# A minibinder at the strand edge of an acyl-CoA thioesterase

A tyrosine at the end of a beta strand is the landmark of this site on an acyl-CoA thioesterase from Actinomycetes. Our 68-residue minibinder meets it with both a strand and a helix. All structures and outcomes here are computed by prediction, so real binding may differ.

Target sequence: MNGRSPSASSDHSTYDVPLEVRWWDQDLLGHVNHVMIVGYLAEARTRWLHRDAVAQGVDAFAHPRIVVRLEIDYVSGVTAGRPLIVTMHGTRIGGGSFTVAYRGHQDGVTAFRASTVLVPTSGDGSTRKVSAQERDYLAGFAAASAAVAG

Starting binder: DMLRIVNGPDPRDLNRVLVTVRVETRRPLTPAQRESYRQLGLEEAAVVFPELADNVDVEVINIVDPNN

A model of the two together, with the target as the first chain:
Amino acid sequence: MNGRSPSASSDHSTYDVPLEVRWWDQDLLGHVNHVMIVGYLAEARTRWLHRDAVAQGVDAFAHPRIVVRLEIDYVSGVTAGRPLIVTMHGTRIGGGSFTVAYRGHQDGVTAFRASTVLVPTSGDGSTRKVSAQERDYLAGFAAASAAVAG
Amino acid sequence: DMLRIVNGPDPRDLNRVLVTVRVETRRPLTPAQRESYRQLGLEEAAVVFPELADNVDVEVINIVDPNN
């Protein structure tokens, strides 16, 4: 594996994606519209799994995932002019789906928490079971779920 | 957590999306505020489940906590 995983503590880690919050992402009240946060989740997840994990050799993530459940806790407003960091980890790996948990934060303040249940696809667009490659990769990021609830 | 939105397939009808919008406030929501939260739920479901956007049921649950 070229390059280090983001963290090696306790054999489980989280994955951080910095996102730019643009002025036009904000509504007339000066905060990012809540629906835009769904887009941030997708962008962060794509950069983690589709780009970075594939670059580390986890080729199964090259195909898109279908969201089948979304939960978002909106804690405080997201604003432009400060970095937004989306911290992610896996929380549940089933036979046919897996769950990504997210924490969006700016300057150490949590703005939102979320989870998505995701179903992998094959190259022809059909759904498939979670592969051993995906399971093994996500297992390295799963332990944080026990510590991050709440 | 002042606002939580959960959306996914309705377990009673997989051709529908069920959205639960849970909002905690110091005072009860006005009817206009409740409608705004219902619309927010519809908007999120339309992004996540675009092919089911016409088949969404939104439940707004207001939890009133004067110490919030």
């Amino acid at each position: 594996m070229n390059g280090r995983s983001p963290s090696a503590s306790s054999d489980h880690s989280t994955y951080d994606v910095p996102l730019e919050v643009r002025w036009w992402d904000q509504d007339l009240l000066g905060h990012v519209n809540h629906v835009m946060i769904v887009g941030y989740l997708a962008e962060a997840r794509t950069r983690w799994l589709h780009r970075d994990a594939v670059a580390q050799g986890v080729d199964a993530f090259a195909h898109p995932r279908i969201v089948v459940r979304l939960e978002i806790d909106y804690v405080s407003g997201v604003t432009a002019g400060r970095p937004l960091i989306v911290t992610m980890h896996g929380t549940r790996i089933g036979g046919g789906s897996f769950t990504v948990a997210y924490r969006g934060h700016q300057d150490g303040v949590t703005a939102f928490r979320a989870s998505t249940v995701l179903v992998p696809t094959s190259g022809d667009g059909s759904t498939r079971k979670v592969s051993a490659q995906e399971r093994d990769y996500l297992a390295g990021f799963a332990a944080a779920s026990a510590a991050v609830a709440g | 957590d002042m606002l939580r939105i959960v959306n996914g397939p309705d377990p009673r009808d997989l051709n529908r999306v069920l959205v639960t919008v849970r909002v905690e406030t110091r005072r009860p929501l006005t009817p206009a505020q409740r409608e705004s939260y219902r619309q927010l739920g519809l908007e999120e479901a339309a992004v996540v489940f675009p092919e089911l956007a016409d088949n969404v049921d939104v439940e707004v649950i207001n939890i009133v906590d004067p110490n919030n």

The tyrosine is the target's Y74, in a strand that begins at V67. Binder residues L3, I5 and N7 pair with this strand through backbone hydrogen bonds to Y74, I72 and L70. The binder's first helix lies alongside, reaching target helix residues H34, V35 and V38. Each round makes one mutation in the working design, the best binder so far.

## The helix face and the neighboring strand

Round 1 changes V to W at position 48, where the binder's helical valine rests against target V67. This variant is predicted to bind far worse. The tryptophan touches target V38, A42, R45, V67 and L70, but more contact need not mean a better fit. Its bulky ring probably crowds the space between the two proteins.

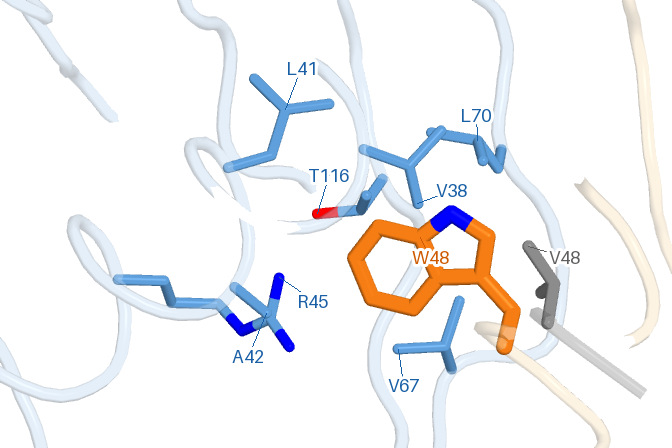
V to W at position 48 among target V38, A42, R45, V67 and L70, with the old side chain gray, the new one orange and target residues blue. These views use one predicted model apiece and draw its polar contacts as dashes; the text counts only contacts that most of the models share.

Round 2 changes E to D at position 44. The glutamate lies against target V38 and Y74 and hydrogen bonds to Y74. Under this mutation, the modelled interface becomes weaker. Aspartate hydrogen bonds to target H34 and Y74, and binder L40 and E43 add contacts with H34, but the side chain's packing against V38 and Y74 is gone. Being a carbon shorter, it probably covers this largely nonpolar patch poorly.

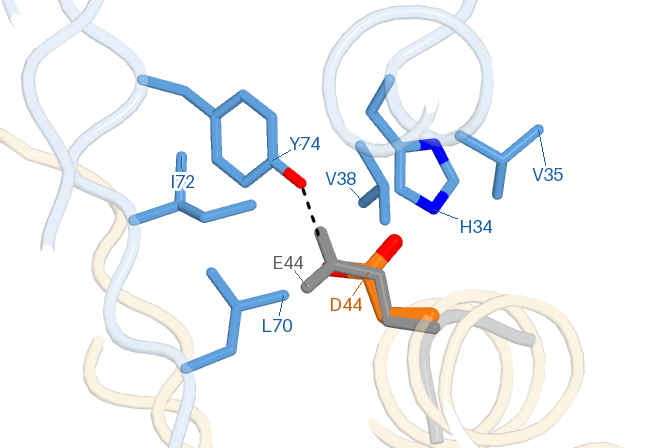
E to D at position 44, with target H34, V38 and Y74.

Round 3 changes R to Q at position 4, on the binder's strand. The arginine forms salt bridges with target E71 and D73 and leans on D73. With glutamine, the binder is expected to hold the target much less firmly. The prediction cannot place this variant reliably, so there are no new contacts to read. Glutamine lacks the positive charge, but that alone does not establish the cause.

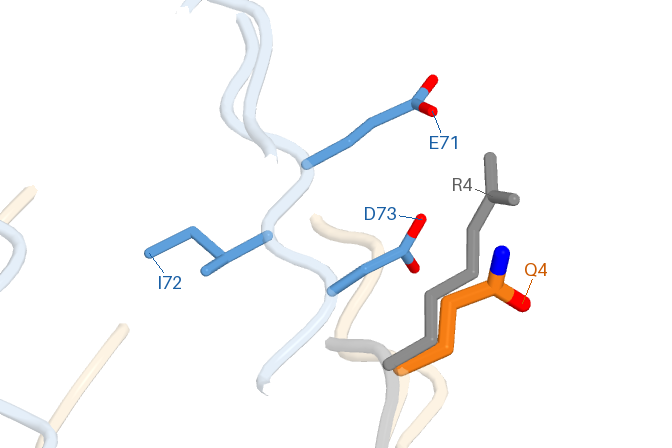
R to Q at position 4, overlaid on the working design's pose, beside target E71, I72 and D73.

Round 4 changes E to A at position 44, again replacing the glutamate that meets target V38 and Y74. Predicted binding is severely compromised, and no dependable arrangement of the complex emerges. A lone methyl group presumably leaves empty much of the space that glutamate fills.

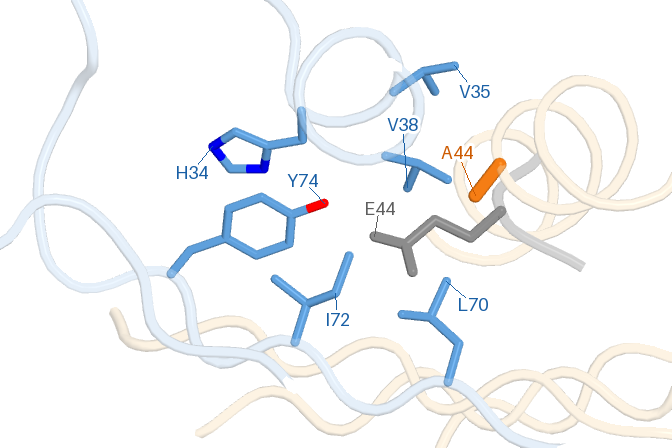
E to A at position 44, with target V38, L70, I72 and Y74.

## Around the target's tyrosine

Round 5 changes L to M at position 3, where leucine sits against target Y74 and shares a backbone hydrogen bond with it. The modelled grip neither tightens nor loosens. Methionine keeps both interactions, while binder L40 gains a backbone hydrogen bond to target H34 and binder E44 reaches target L70. One flexible nonpolar chain seems able to stand in for another, and L3 stays.

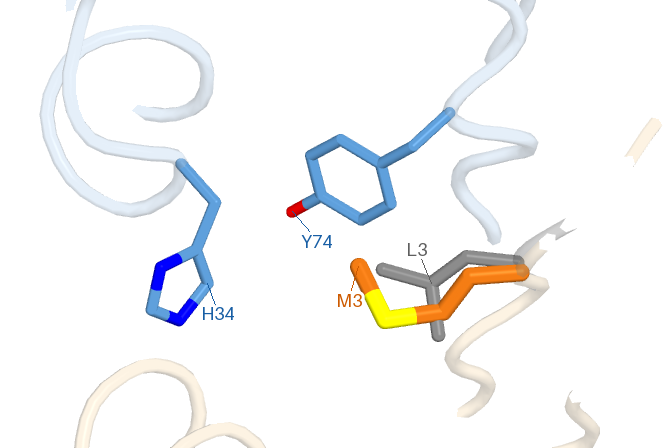
L to M at position 3, beside target H34 and Y74.

Round 6 changes E to M at position 44, exchanging the acid that touches target V38 and hydrogen bonds to Y74. Recognition of the target is predicted to improve, and M44 joins the working design. Methionine lies against V38 and gives up the hydrogen bond. It probably supplies the reach that aspartate and alanine lack, without the cost of drawing a charge out of water and setting it against a hydrophobic surface.

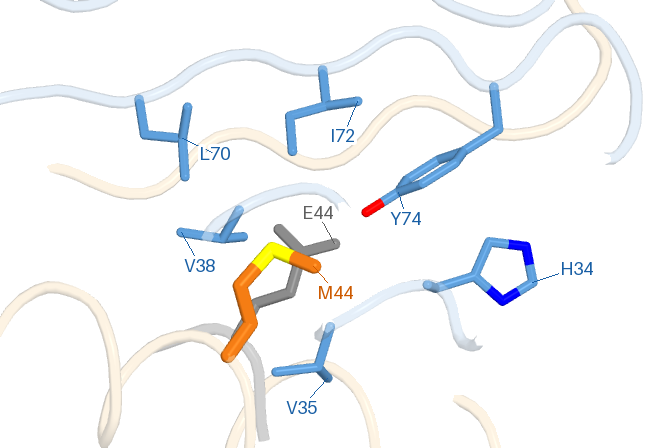
E to M at position 44, with target V35, V38 and Y74.

Round 7 changes L to I at position 3. In the new working design, this leucine touches target H34 as well as Y74 and retains its backbone bond. The variant is predicted to bind far worse. Isoleucine keeps the same partners, although binder V47 loses touch with target V35, and these contacts do not explain so large a drop. Possibly branching next to the backbone, which leucine and methionine both lack, fits badly here.

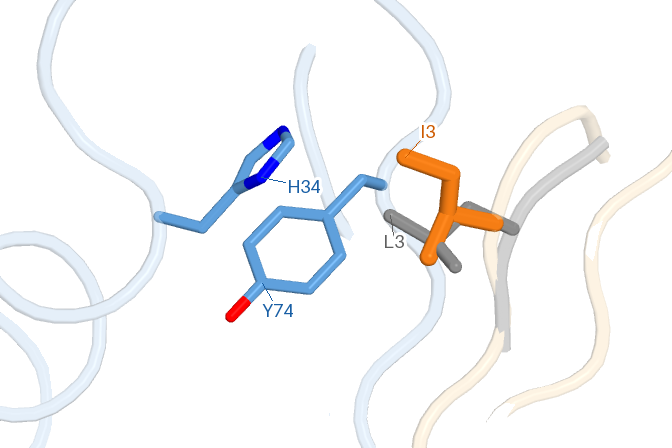
L to I at position 3, beside target H34 and Y74.

## The target's valines and L70

Round 8 changes E to Q at position 43, a helix residue that only grazes target V35. Under this mutation, the computed interface is neither stronger nor weaker. Glutamine makes the same faint contact, suggesting that the negative charge matters little. The working design keeps E43.

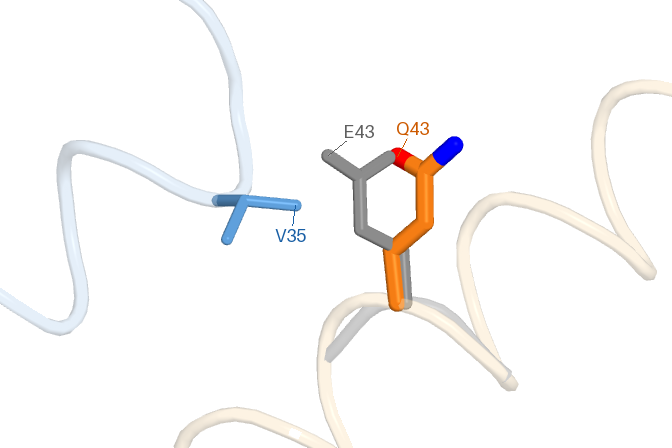
E to Q at position 43, near target V35.

Round 9 changes P to F at position 9, where the proline now just brushes target V68. With phenylalanine, the binder is expected to hold the target about as firmly. The ring makes fuller contact with V68, but perhaps this spot at the end of the strand pairing is too exposed to reward it. P9 remains.

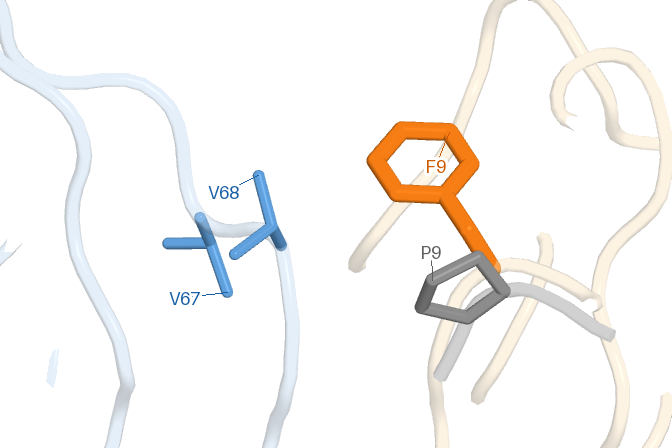
P to F at position 9, with target V67 and V68.

Round 10 changes V to M at position 48, whose valine now contacts target V67 and L70. Binding is predicted to suffer. Methionine retains both partners and adds target V38, while binder P9 settles against target V68. Both larger residues tried here add contacts yet fare worse, the bulkier one more so, which suggests a space sized for valine.

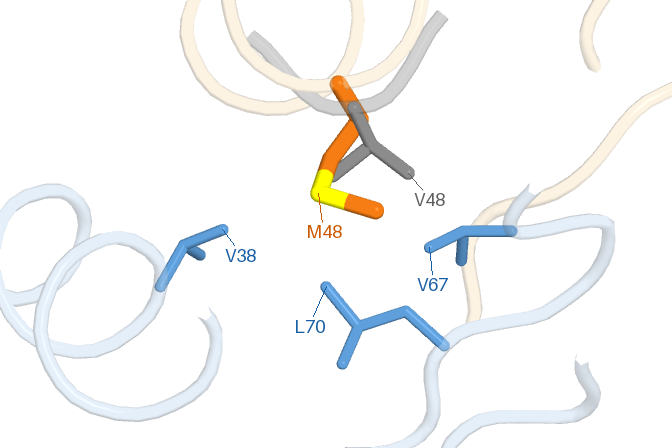
V to M at position 48, among target V38, V67 and L70.

Round 11 changes N to L at position 7. The asparagine's contact is a backbone hydrogen bond to target L70. The modelled grip tightens, and L7 is carried forward alongside M44. Leucine preserves the bond and lays its side chain against L70, while binder V48 loses its contact with that residue. The likely benefit is a nonpolar cover for the target's leucine, which a polar amide provides poorly.

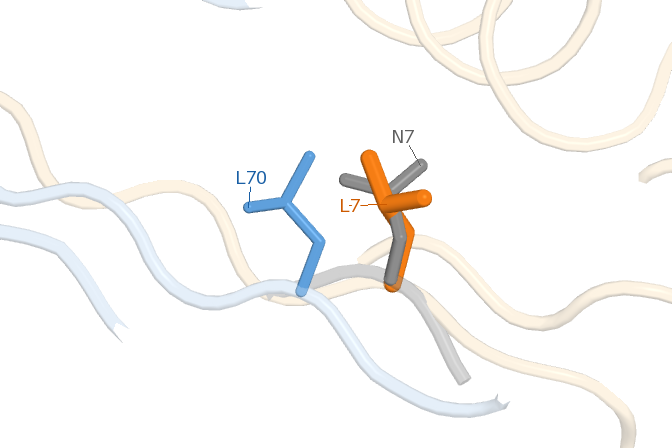
N to L at position 7, beside target L70.

## The binder's loop and paired strand

Round 12 changes N to D at position 15, a loop residue with no lasting contact with the target. Predicted recognition continues essentially unaltered. The aspartate also stays clear of the target, which probably explains the indifference. Binder D1 comes against the like-charged target D73 at no evident cost, and the mutation is not kept.

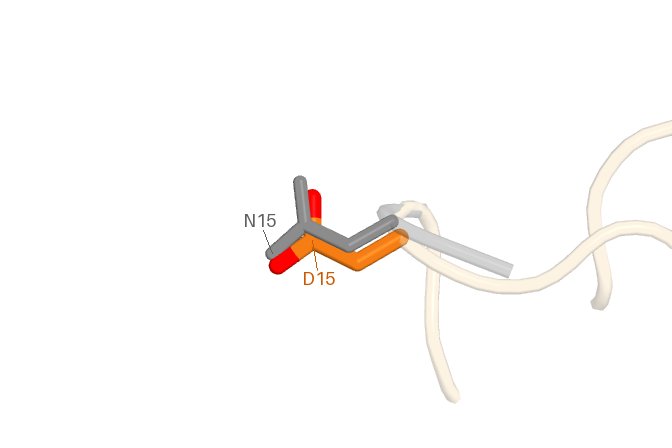
N to D at position 15, with no target residue close enough to draw.

Round 13 changes R to A at position 12, another loop residue without a regular partner on the target. This variant is predicted to bind about equally well. Alanine finds no partner either, so the arginine's length and charge appear to contribute little. R12 stays.

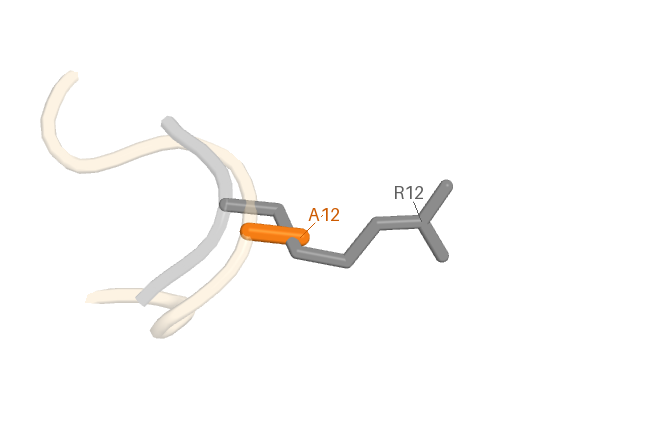
R to A at position 12, with no target residue near enough to show.

Round 14 changes I to K at position 5. The isoleucine forms a backbone hydrogen bond with target I72, and its side chain lies against Y74. Under this mutation, the predicted interface becomes far weaker, and the binder's placement is uncertain. Lysine probably brings a charge into a nonpolar part of the interface while removing a branched residue well suited to a strand.

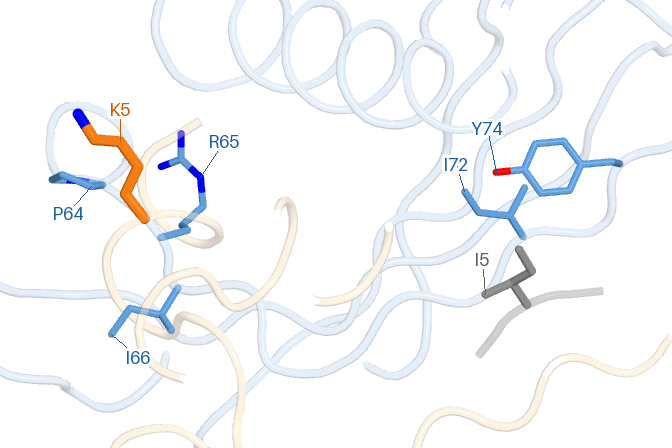
I to K at position 5, overlaid on the working design's pose, with target I66, I72 and Y74.

## The rim and the strand's two faces

Round 15 changes E to R at position 43, reversing the charge of the residue that skims target V35. The binder is expected to hold the target about as firmly as before. Arginine likewise only skims V35, and binder D1 again comes against target D73. Negative, neutral and positive side chains all fare alike, so this position probably faces mostly water. E43 remains.

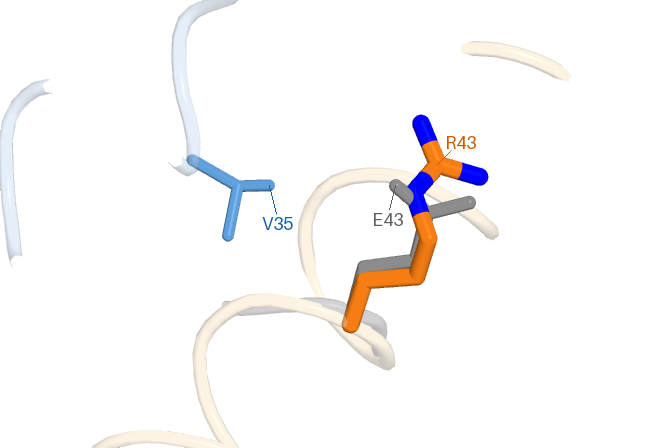
E to R at position 43, near target V35.

Round 16 changes R to S at position 4, removing the arginine that bridges target E71 and D73. Predicted binding is essentially untouched, and R4 is retained. Serine hydrogen bonds to D73, while binder M44 loses contact with target V38. The salt bridges are therefore dispensable in this model. The contacts do not explain why glutamine fares so differently, though that test precedes M44 and L7, which may make the interface more forgiving.

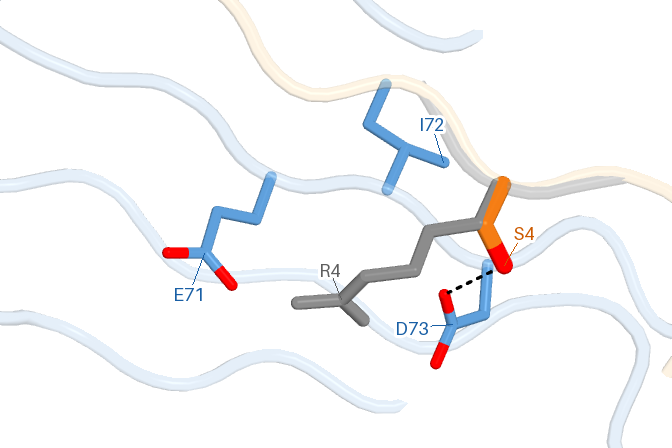
R to S at position 4, beside target E71, I72 and D73.

Round 17 changes L to I at position 40, where the helix leans on target H34. The computed grip neither tightens nor loosens, so L40 stays. Isoleucine only lightly touches target H34 and V35, and binder V47 loses its contact with V35. Close packing seems optional at this end of the helix face.

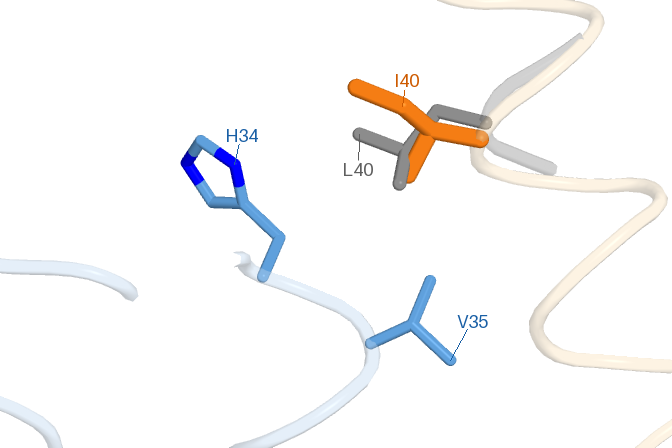
L to I at position 40, with target H34 and V35.

Round 18 changes L to I at position 7, where leucine meets target L70 through both backbone and side chain. Recognition is predicted to continue much as before, and L7 remains. Isoleucine preserves both interactions, although binder V47 again parts from target V35. Nonpolar character seems to matter more here than the exact branching.

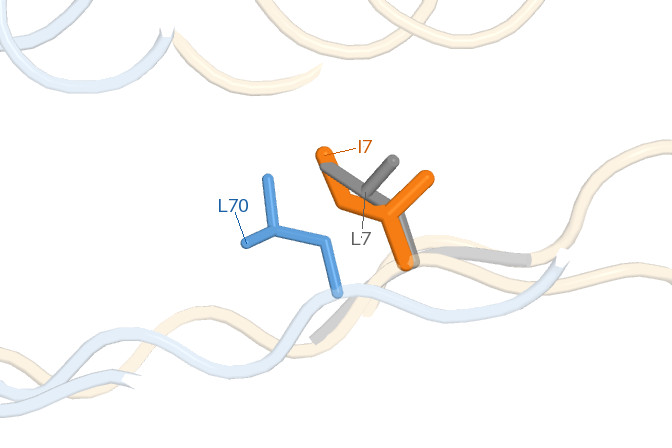
L to I at position 7, beside target L70.

## The whole interface

The best design carries two mutations, E to M at position 44 and N to L at position 7. It is predicted to bind far better than the starting binder, with a confidently modelled interface.

Final binder: DMLRIVLGPDPRDLNRVLVTVRVETRRPLTPAQRESYRQLGLEMAAVVFPELADNVDVEVINIVDPNN

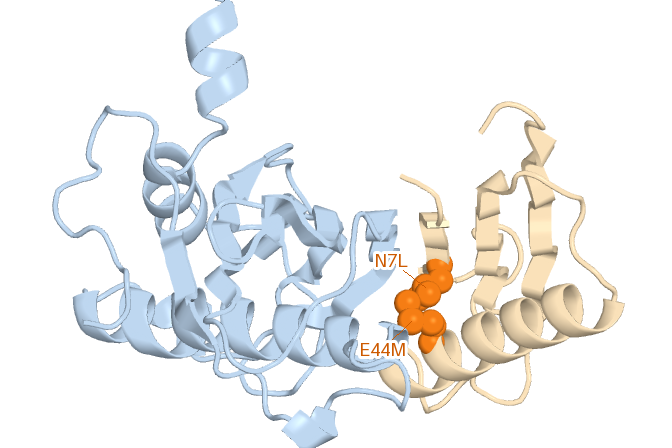
The final complex, with the target pale blue, the binder pale orange and the side chains that differ from the start as orange spheres.

The predictions favor a binder strand whose positions 3, 5 and 7 pair through the backbone with target Y74, I72 and L70 and also carry nonpolar side chains. Position 3 takes leucine or methionine, position 5 is best left as isoleucine, and position 7 takes leucine or isoleucine. Across target E71 and D73, position 4 accepts arginine or, in the improved design, serine.

On the binder's helix, they favor a long, uncharged methionine at position 44, facing target V35 and V38, and a compact valine at position 48 against target V67. Binder positions 9, 12, 15, 40 and 43 tolerate the replacements tried, without gain. The choices predicted to weaken binding, and so to be avoided, are isoleucine at 3, glutamine at 4, lysine at 5, short side chains at 44 and bulky ones at 48.